Student: The target is an HPt domain-containing protein from Rhodobacterales, and its site is a helical surface that mixes charged and hydrophobic side chains. The binder is a minibinder of 78 residues.

The target sequence, possibly one domain of the protein: MNPAPLCTLFNTLADHDAEDIVCRALQDIAIKLDHLQTSRRIGAFSEIPAPAKRMGAIADQIGLTEVALVARHTATAAEMRCGVALGATIARLERAFDAAVSHVWDFRDYA

The starting binder: SVEEELLRQFLFQREVYRVLVTGSEPPPDVAEAIEELAEEVAKEEGMTPEERAARLRRLALLQAMDLWDELMEVRRNQ

How is each mutation judged?

Tutor: All structures and effects here are computed rather than measured, and rest on how a structure prediction model rates the interface. Each trial mutates the best binder so far, called the parent, and is compared with it.

Student: What does R55->A do, in the binder's third helix?

Tutor: It is predicted to be harmful. R55 forms a salt bridge with the target's D34, whereas the short, uncharged alanine has no lasting partner. The binder's R58 trades its bridge to target D98 for one to D34, and binder E50 pairs with target R95, but this apparently fails to make up the loss. R55 stays.

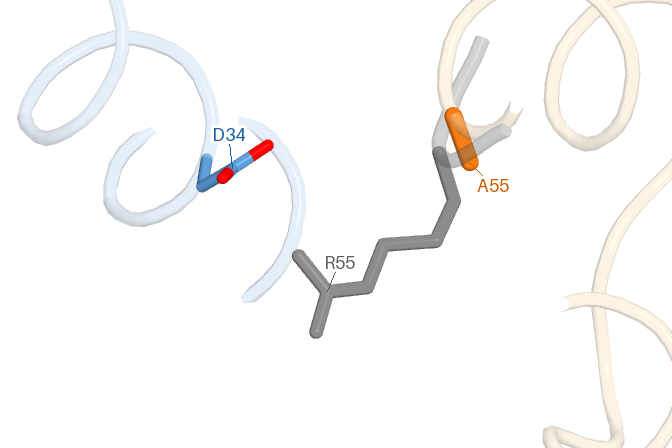
R55->A beside target D34, with the old side chain in gray, the new one in orange and the target in blue. These views use one predicted model apiece and draw its polar contacts as dashes; some don't hold up in repeat predictions, and the text doesn't count them.

Student: What about D69->N + M72->Q, farther along that helix?

Tutor: Predicted binding is stronger, and this design becomes the parent. D69 has a salt bridge with target R24, but also lies near target D20, another negative charge. Neutral N69 hydrogen-bonds to target Q27 instead. M72 rests against target E19, while Q72 only grazes the target's H16, E19 and D20. Relief of charge repulsion is a plausible reason, though the mutations come together and neither can take the credit alone.

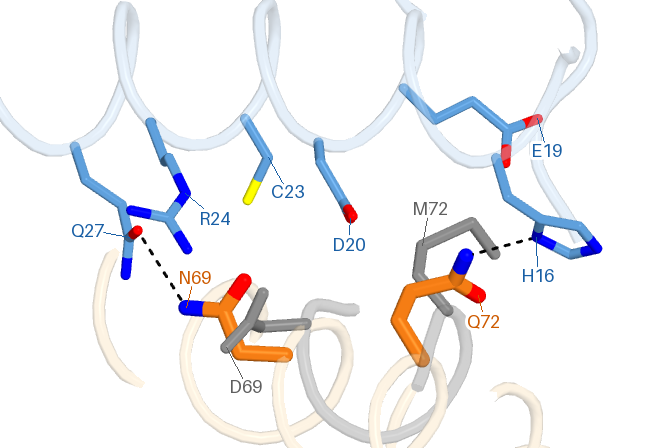
D69->N + M72->Q with target H16, E19, D20, C23, R24 and Q27.

Student: How does L61->R fare, in the middle of the third helix?

Tutor: It is predicted to bind worse. L61 sits against a hydrophobic patch made of the target's F97, V101 and W105. Arginine keeps contact with F97 but forms salt bridges with target E94 and D98. The binder shifts, and its E50 and E51 lose their bridges to target R95 and R40, respectively. The new charge pairs seem a poor exchange for the original fit, so the parent keeps leucine.

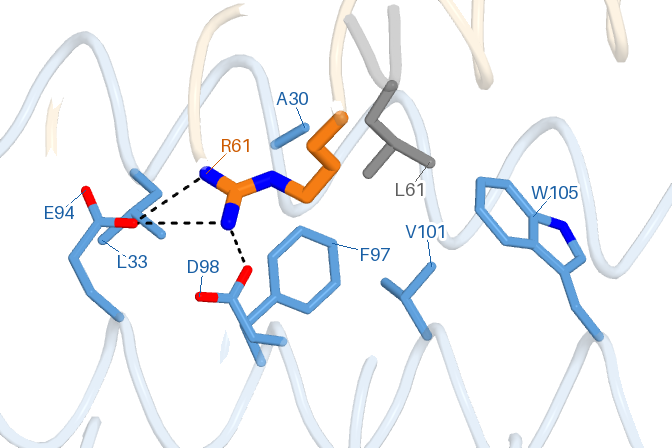
L61->R among target residues including E94, F97, D98, V101 and W105.

Student: And R57->Y, one helical turn earlier?

Tutor: Predicted affinity is far lower, and the mutation is dropped. R57 lies along target D98 and forms a salt bridge with it. Tyrosine makes only glancing contact there. It is large but neutral and less flexible, which suggests that this position needs a positive charge able to reach the carboxylate.

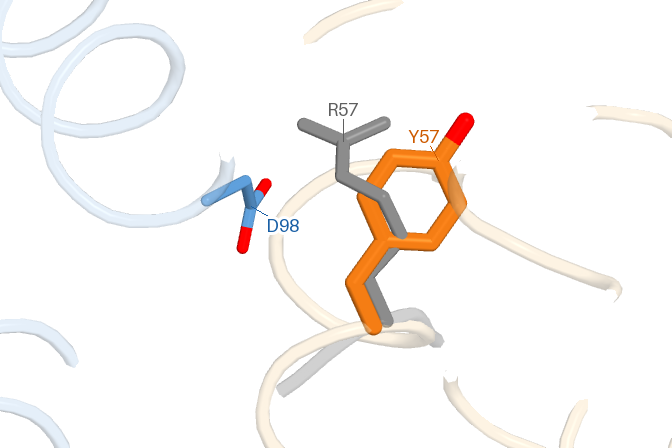
R57->Y beside target D98.

Student: What happens with V21->A, in the binder's first helix?

Tutor: Predicted binding is weaker. V21 also nestles against target D98, and alanine, shorter by two methyl groups, loses that contact. Binder L62 gains contact with target Q27, but the valine's bulk appears to be worth more. V21 is retained.

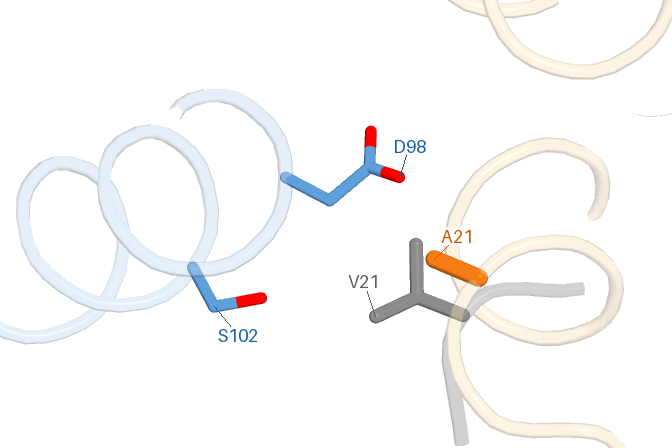
V21->A with target D98 and S102.

Student: In the same helix, what is the effect of R14->K?

Tutor: This mutation is predicted to be helpful and is carried forward. Both side chains lean on target W105. The parent's arginine also comes near the positive target R108, an approach not seen for lysine in this trial, and binder R55 now fits more closely against target D34. Less repulsion might contribute, but lysine is positive too, so the explanation is tentative.

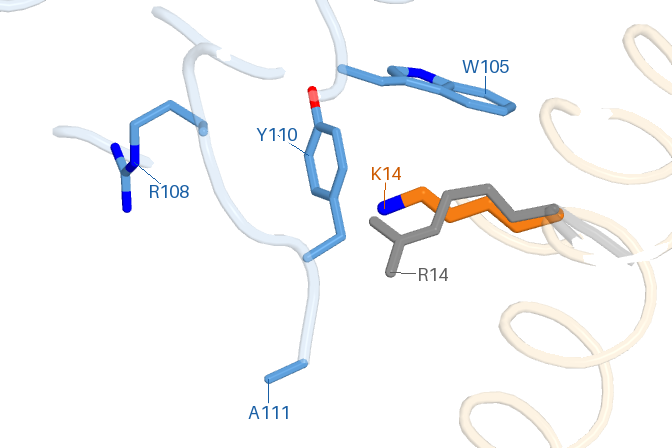
R14->K with target W105, R108, Y110 and A111.

Student: What comes of L11->R + K14->R, both in the first helix?

Tutor: The pair is predicted to bind worse, so L11 and K14 remain. Neither leucine nor arginine at binder position 11 engages the target consistently. The restored R14 still touches target W105 and even adds a salt bridge to target D109, so the contacts do not explain the decline. It agrees with the preceding preference for lysine, while the separate effect of L11->R is unknown.

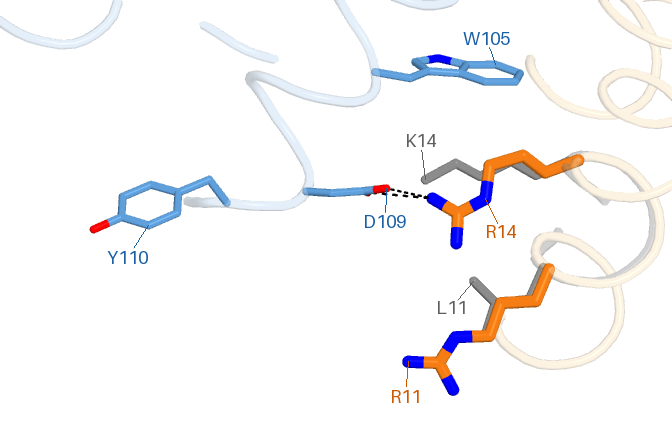
L11->R + K14->R with target W105, D109 and Y110.

Student: What about M47->D, in the loop before the third helix?

Tutor: It is predicted to be very harmful and is not kept. M47 lies against target R41, and aspartate turns that contact into a salt bridge. However, binder E51 loses its own bridge to R41, while binder R55 leaves target D34 and ends up near the like-charged R41. The added charge seems to disrupt a network of pairs that is already in place.

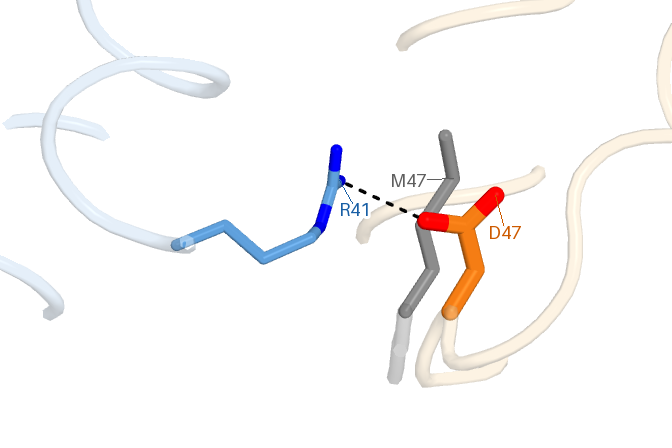
M47->D beside target R41.

Student: And M47->L at the same position?

Tutor: Predicted affinity is lower, so methionine stays. Leucine still touches target R41, but binder E51 again loses its bridge to that residue, and binder R55 sits less snugly against target D34. Being hydrophobic is apparently not enough here. Methionine's flexible, unbranched chain may better accommodate the surrounding charge pairs.

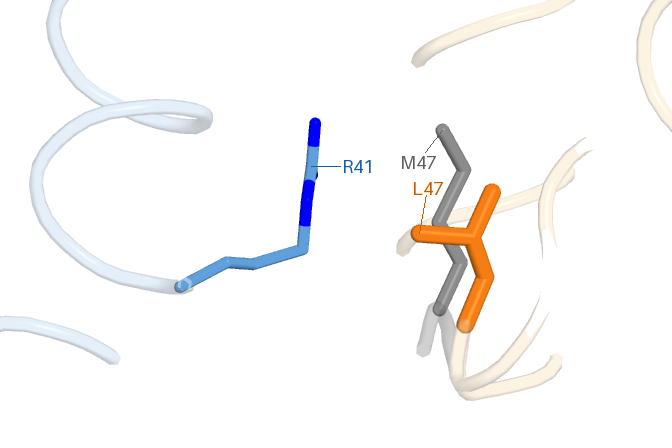
M47->L beside target R41.

Student: How does E50->Y + A54->N turn out, near the start of the third helix?

Tutor: Predicted binding is weaker, and the parent stands. E50 forms a salt bridge with target R95, whereas tyrosine merely brushes target Q37 and A91. At binder position 54, both alanine and asparagine contact target E94. Binder R58 also switches a bridge from target D34 to D98. Losing the pair with R95 could matter, but this trial cannot separate the mutations.

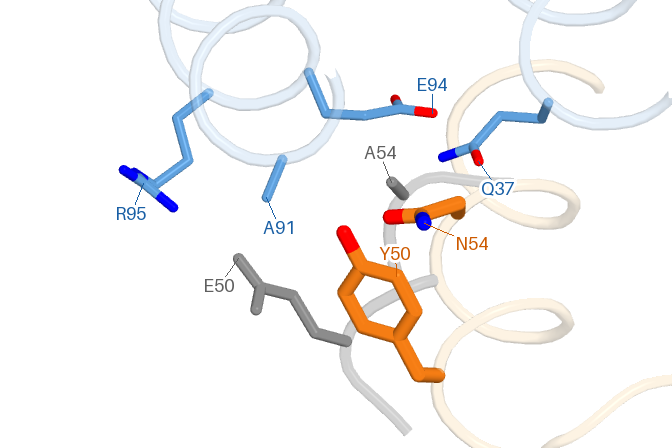
E50->Y + A54->N with target Q37, A91, E94 and R95.

Student: What does R57->M do?

Tutor: The design is predicted to bind far worse, so R57 stays. Methionine is long and flexible, yet it hardly meets target D98 and cannot replace arginine's salt bridge. Binder R58 picks up a bridge to D98, but binder E50 and E51 lose theirs to target R95 and R41. With tyrosine and methionine both faring so poorly, the positive charge looks like the important feature.

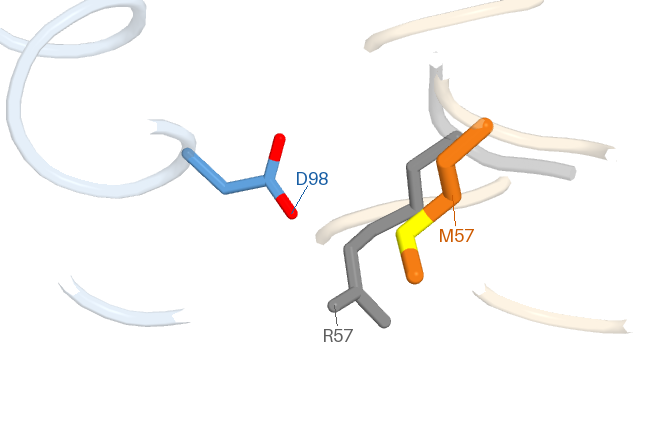
R57->M beside target D98.

Student: What about combining mutations in the loop and third helix, as M47->D + L61->M?

Tutor: Predicted affinity is much lower, and neither is adopted. D47 again bridges to target R41, with binder R55 close to that same positive residue. M61 keeps leucine's contacts with target F97 and W105 but lacks the one with V101. Since M47->D alone is predicted to be very harmful in this parent, it could account for the result, leaving the effect of L61->M unclear.

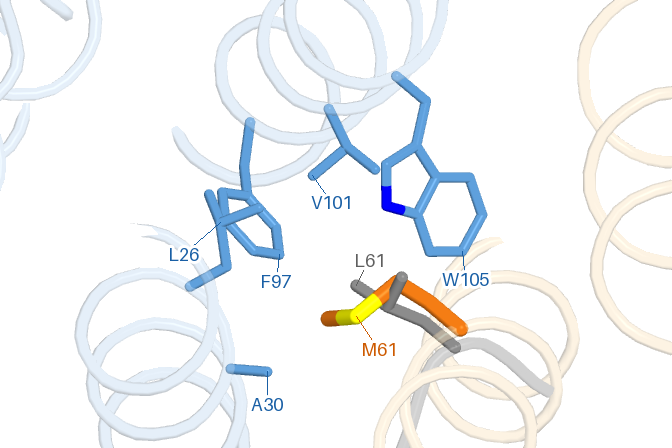
L61->M with target L26, A30, F97, V101 and W105.

Student: And A54->N by itself?

Tutor: It is predicted to be harmful, so alanine remains. Asparagine touches target E94 as alanine does, but binder E50 loses its bridge to target R95, and binder R55 loosens against target D34. A larger, polar side chain may unsettle its neighbors here. This also means the earlier result for E50->Y + A54->N cannot simply be blamed on tyrosine.

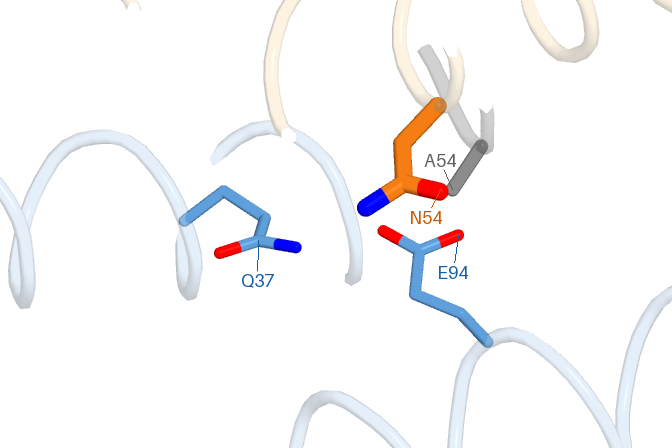
A54->N with target Q37 and E94.

Student: What is the outcome of R55->L?

Tutor: Predicted binding is weaker, and R55 is kept. Arginine both rests against target D34 and pairs with its charge, while leucine only skims it. Binder A64 gains contact with target W105, evidently without compensating. As neither alanine nor the larger leucine matches arginine, the salt bridge is probably what this position contributes.

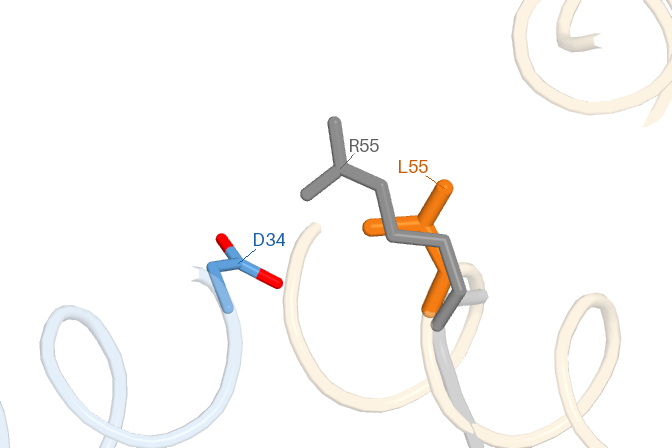
R55->L beside target D34.

Student: How about L61->F?

Tutor: Predicted affinity is higher, making this the new parent. Phenylalanine preserves leucine's contacts with target F97, V101 and W105 and extends to target L26 and A30. Binder M65 meanwhile exchanges contact with target L26 for W105. The aromatic ring seems to fill this hydrophobic patch more completely than leucine, whereas arginine and methionine each cover less of it.

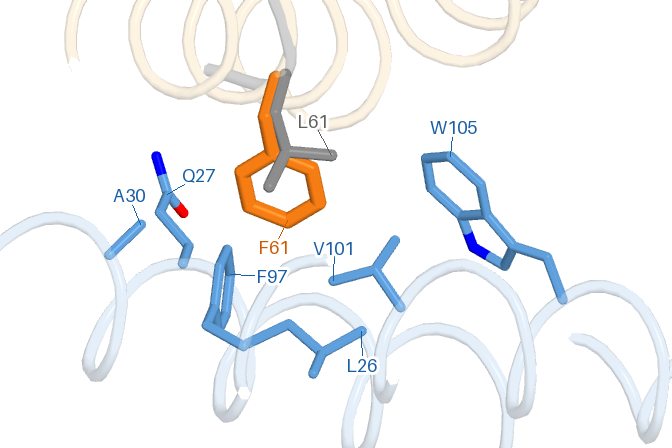
L61->F with target L26, Q27, A30, F97, V101 and W105.

Student: What does G46->D do in the loop?

Tutor: It is predicted to be harmless, with about the same result as the parent, which keeps glycine. The backbone of G46 hydrogen-bonds to target R41, while aspartate has only marginal contact with it. That hydrogen bond may contribute little, or the nearby negative charge may offset its loss.

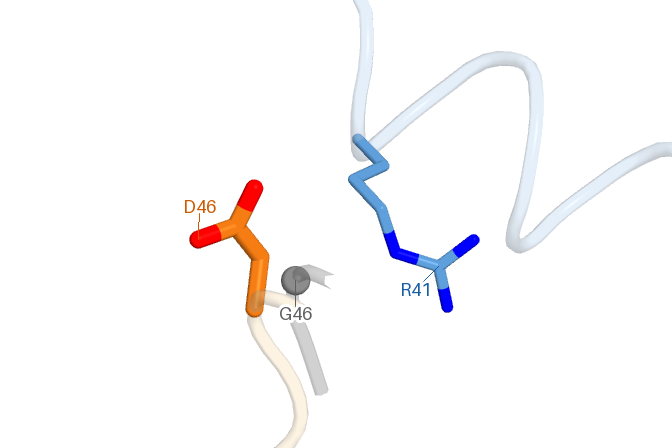
G46->D beside target R41.

Student: Which design is best overall?

Tutor: The one carrying R14->K + L61->F + D69->N + M72->Q. It is predicted to bind far better than the starting binder, and its interface is modelled with confidence.

Its sequence: SVEEELLRQFLFQKEVYRVLVTGSEPPPDVAEAIEELAEEVAKEEGMTPEERAARLRRLAFLQAMDLWNELQEVRRNQ

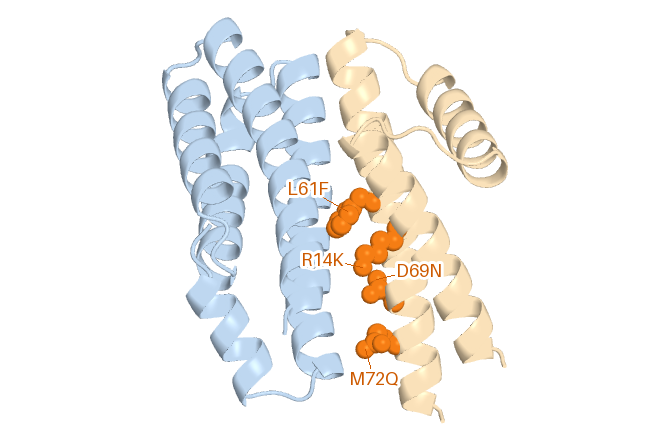
The whole final complex, with the target in pale blue, the binder in pale orange and the side chains of R14->K + L61->F + D69->N + M72->Q as orange spheres.

Student: So what does this target want from a binder?

Tutor: The predictions favor a hydrophobic center flanked by well-placed charges. In the third helix, binder F61 covers target L26, A30, F97, V101 and W105. Arginine is strongly preferred at binder position 57, facing target D98, and also preferred at 55, facing target D34. Around them, binder R58 pairs with target D34 and E94, binder E51 with target R40 and R41, and binder E50 with target R95, although none of these is tested alone.

They also favor a small alanine at binder position 54, methionine at 47 against target R41, and valine at 21 against target D98. Lysine is preferred to arginine at binder position 14, beside target W105, even though it too lies near target R108 in the final complex. Binder N69 and Q72, both neutral and polar, are favored as a pair near the target's acidic E19 and D20.

The changes to avoid are removing the charge at binder position 55 or 57, shrinking 21, and placing asparagine at 54, arginine at 61, or aspartate or leucine at 47. On this surface, a new salt bridge can come with weaker predicted binding when existing pairs or hydrophobic contacts are lost along the way.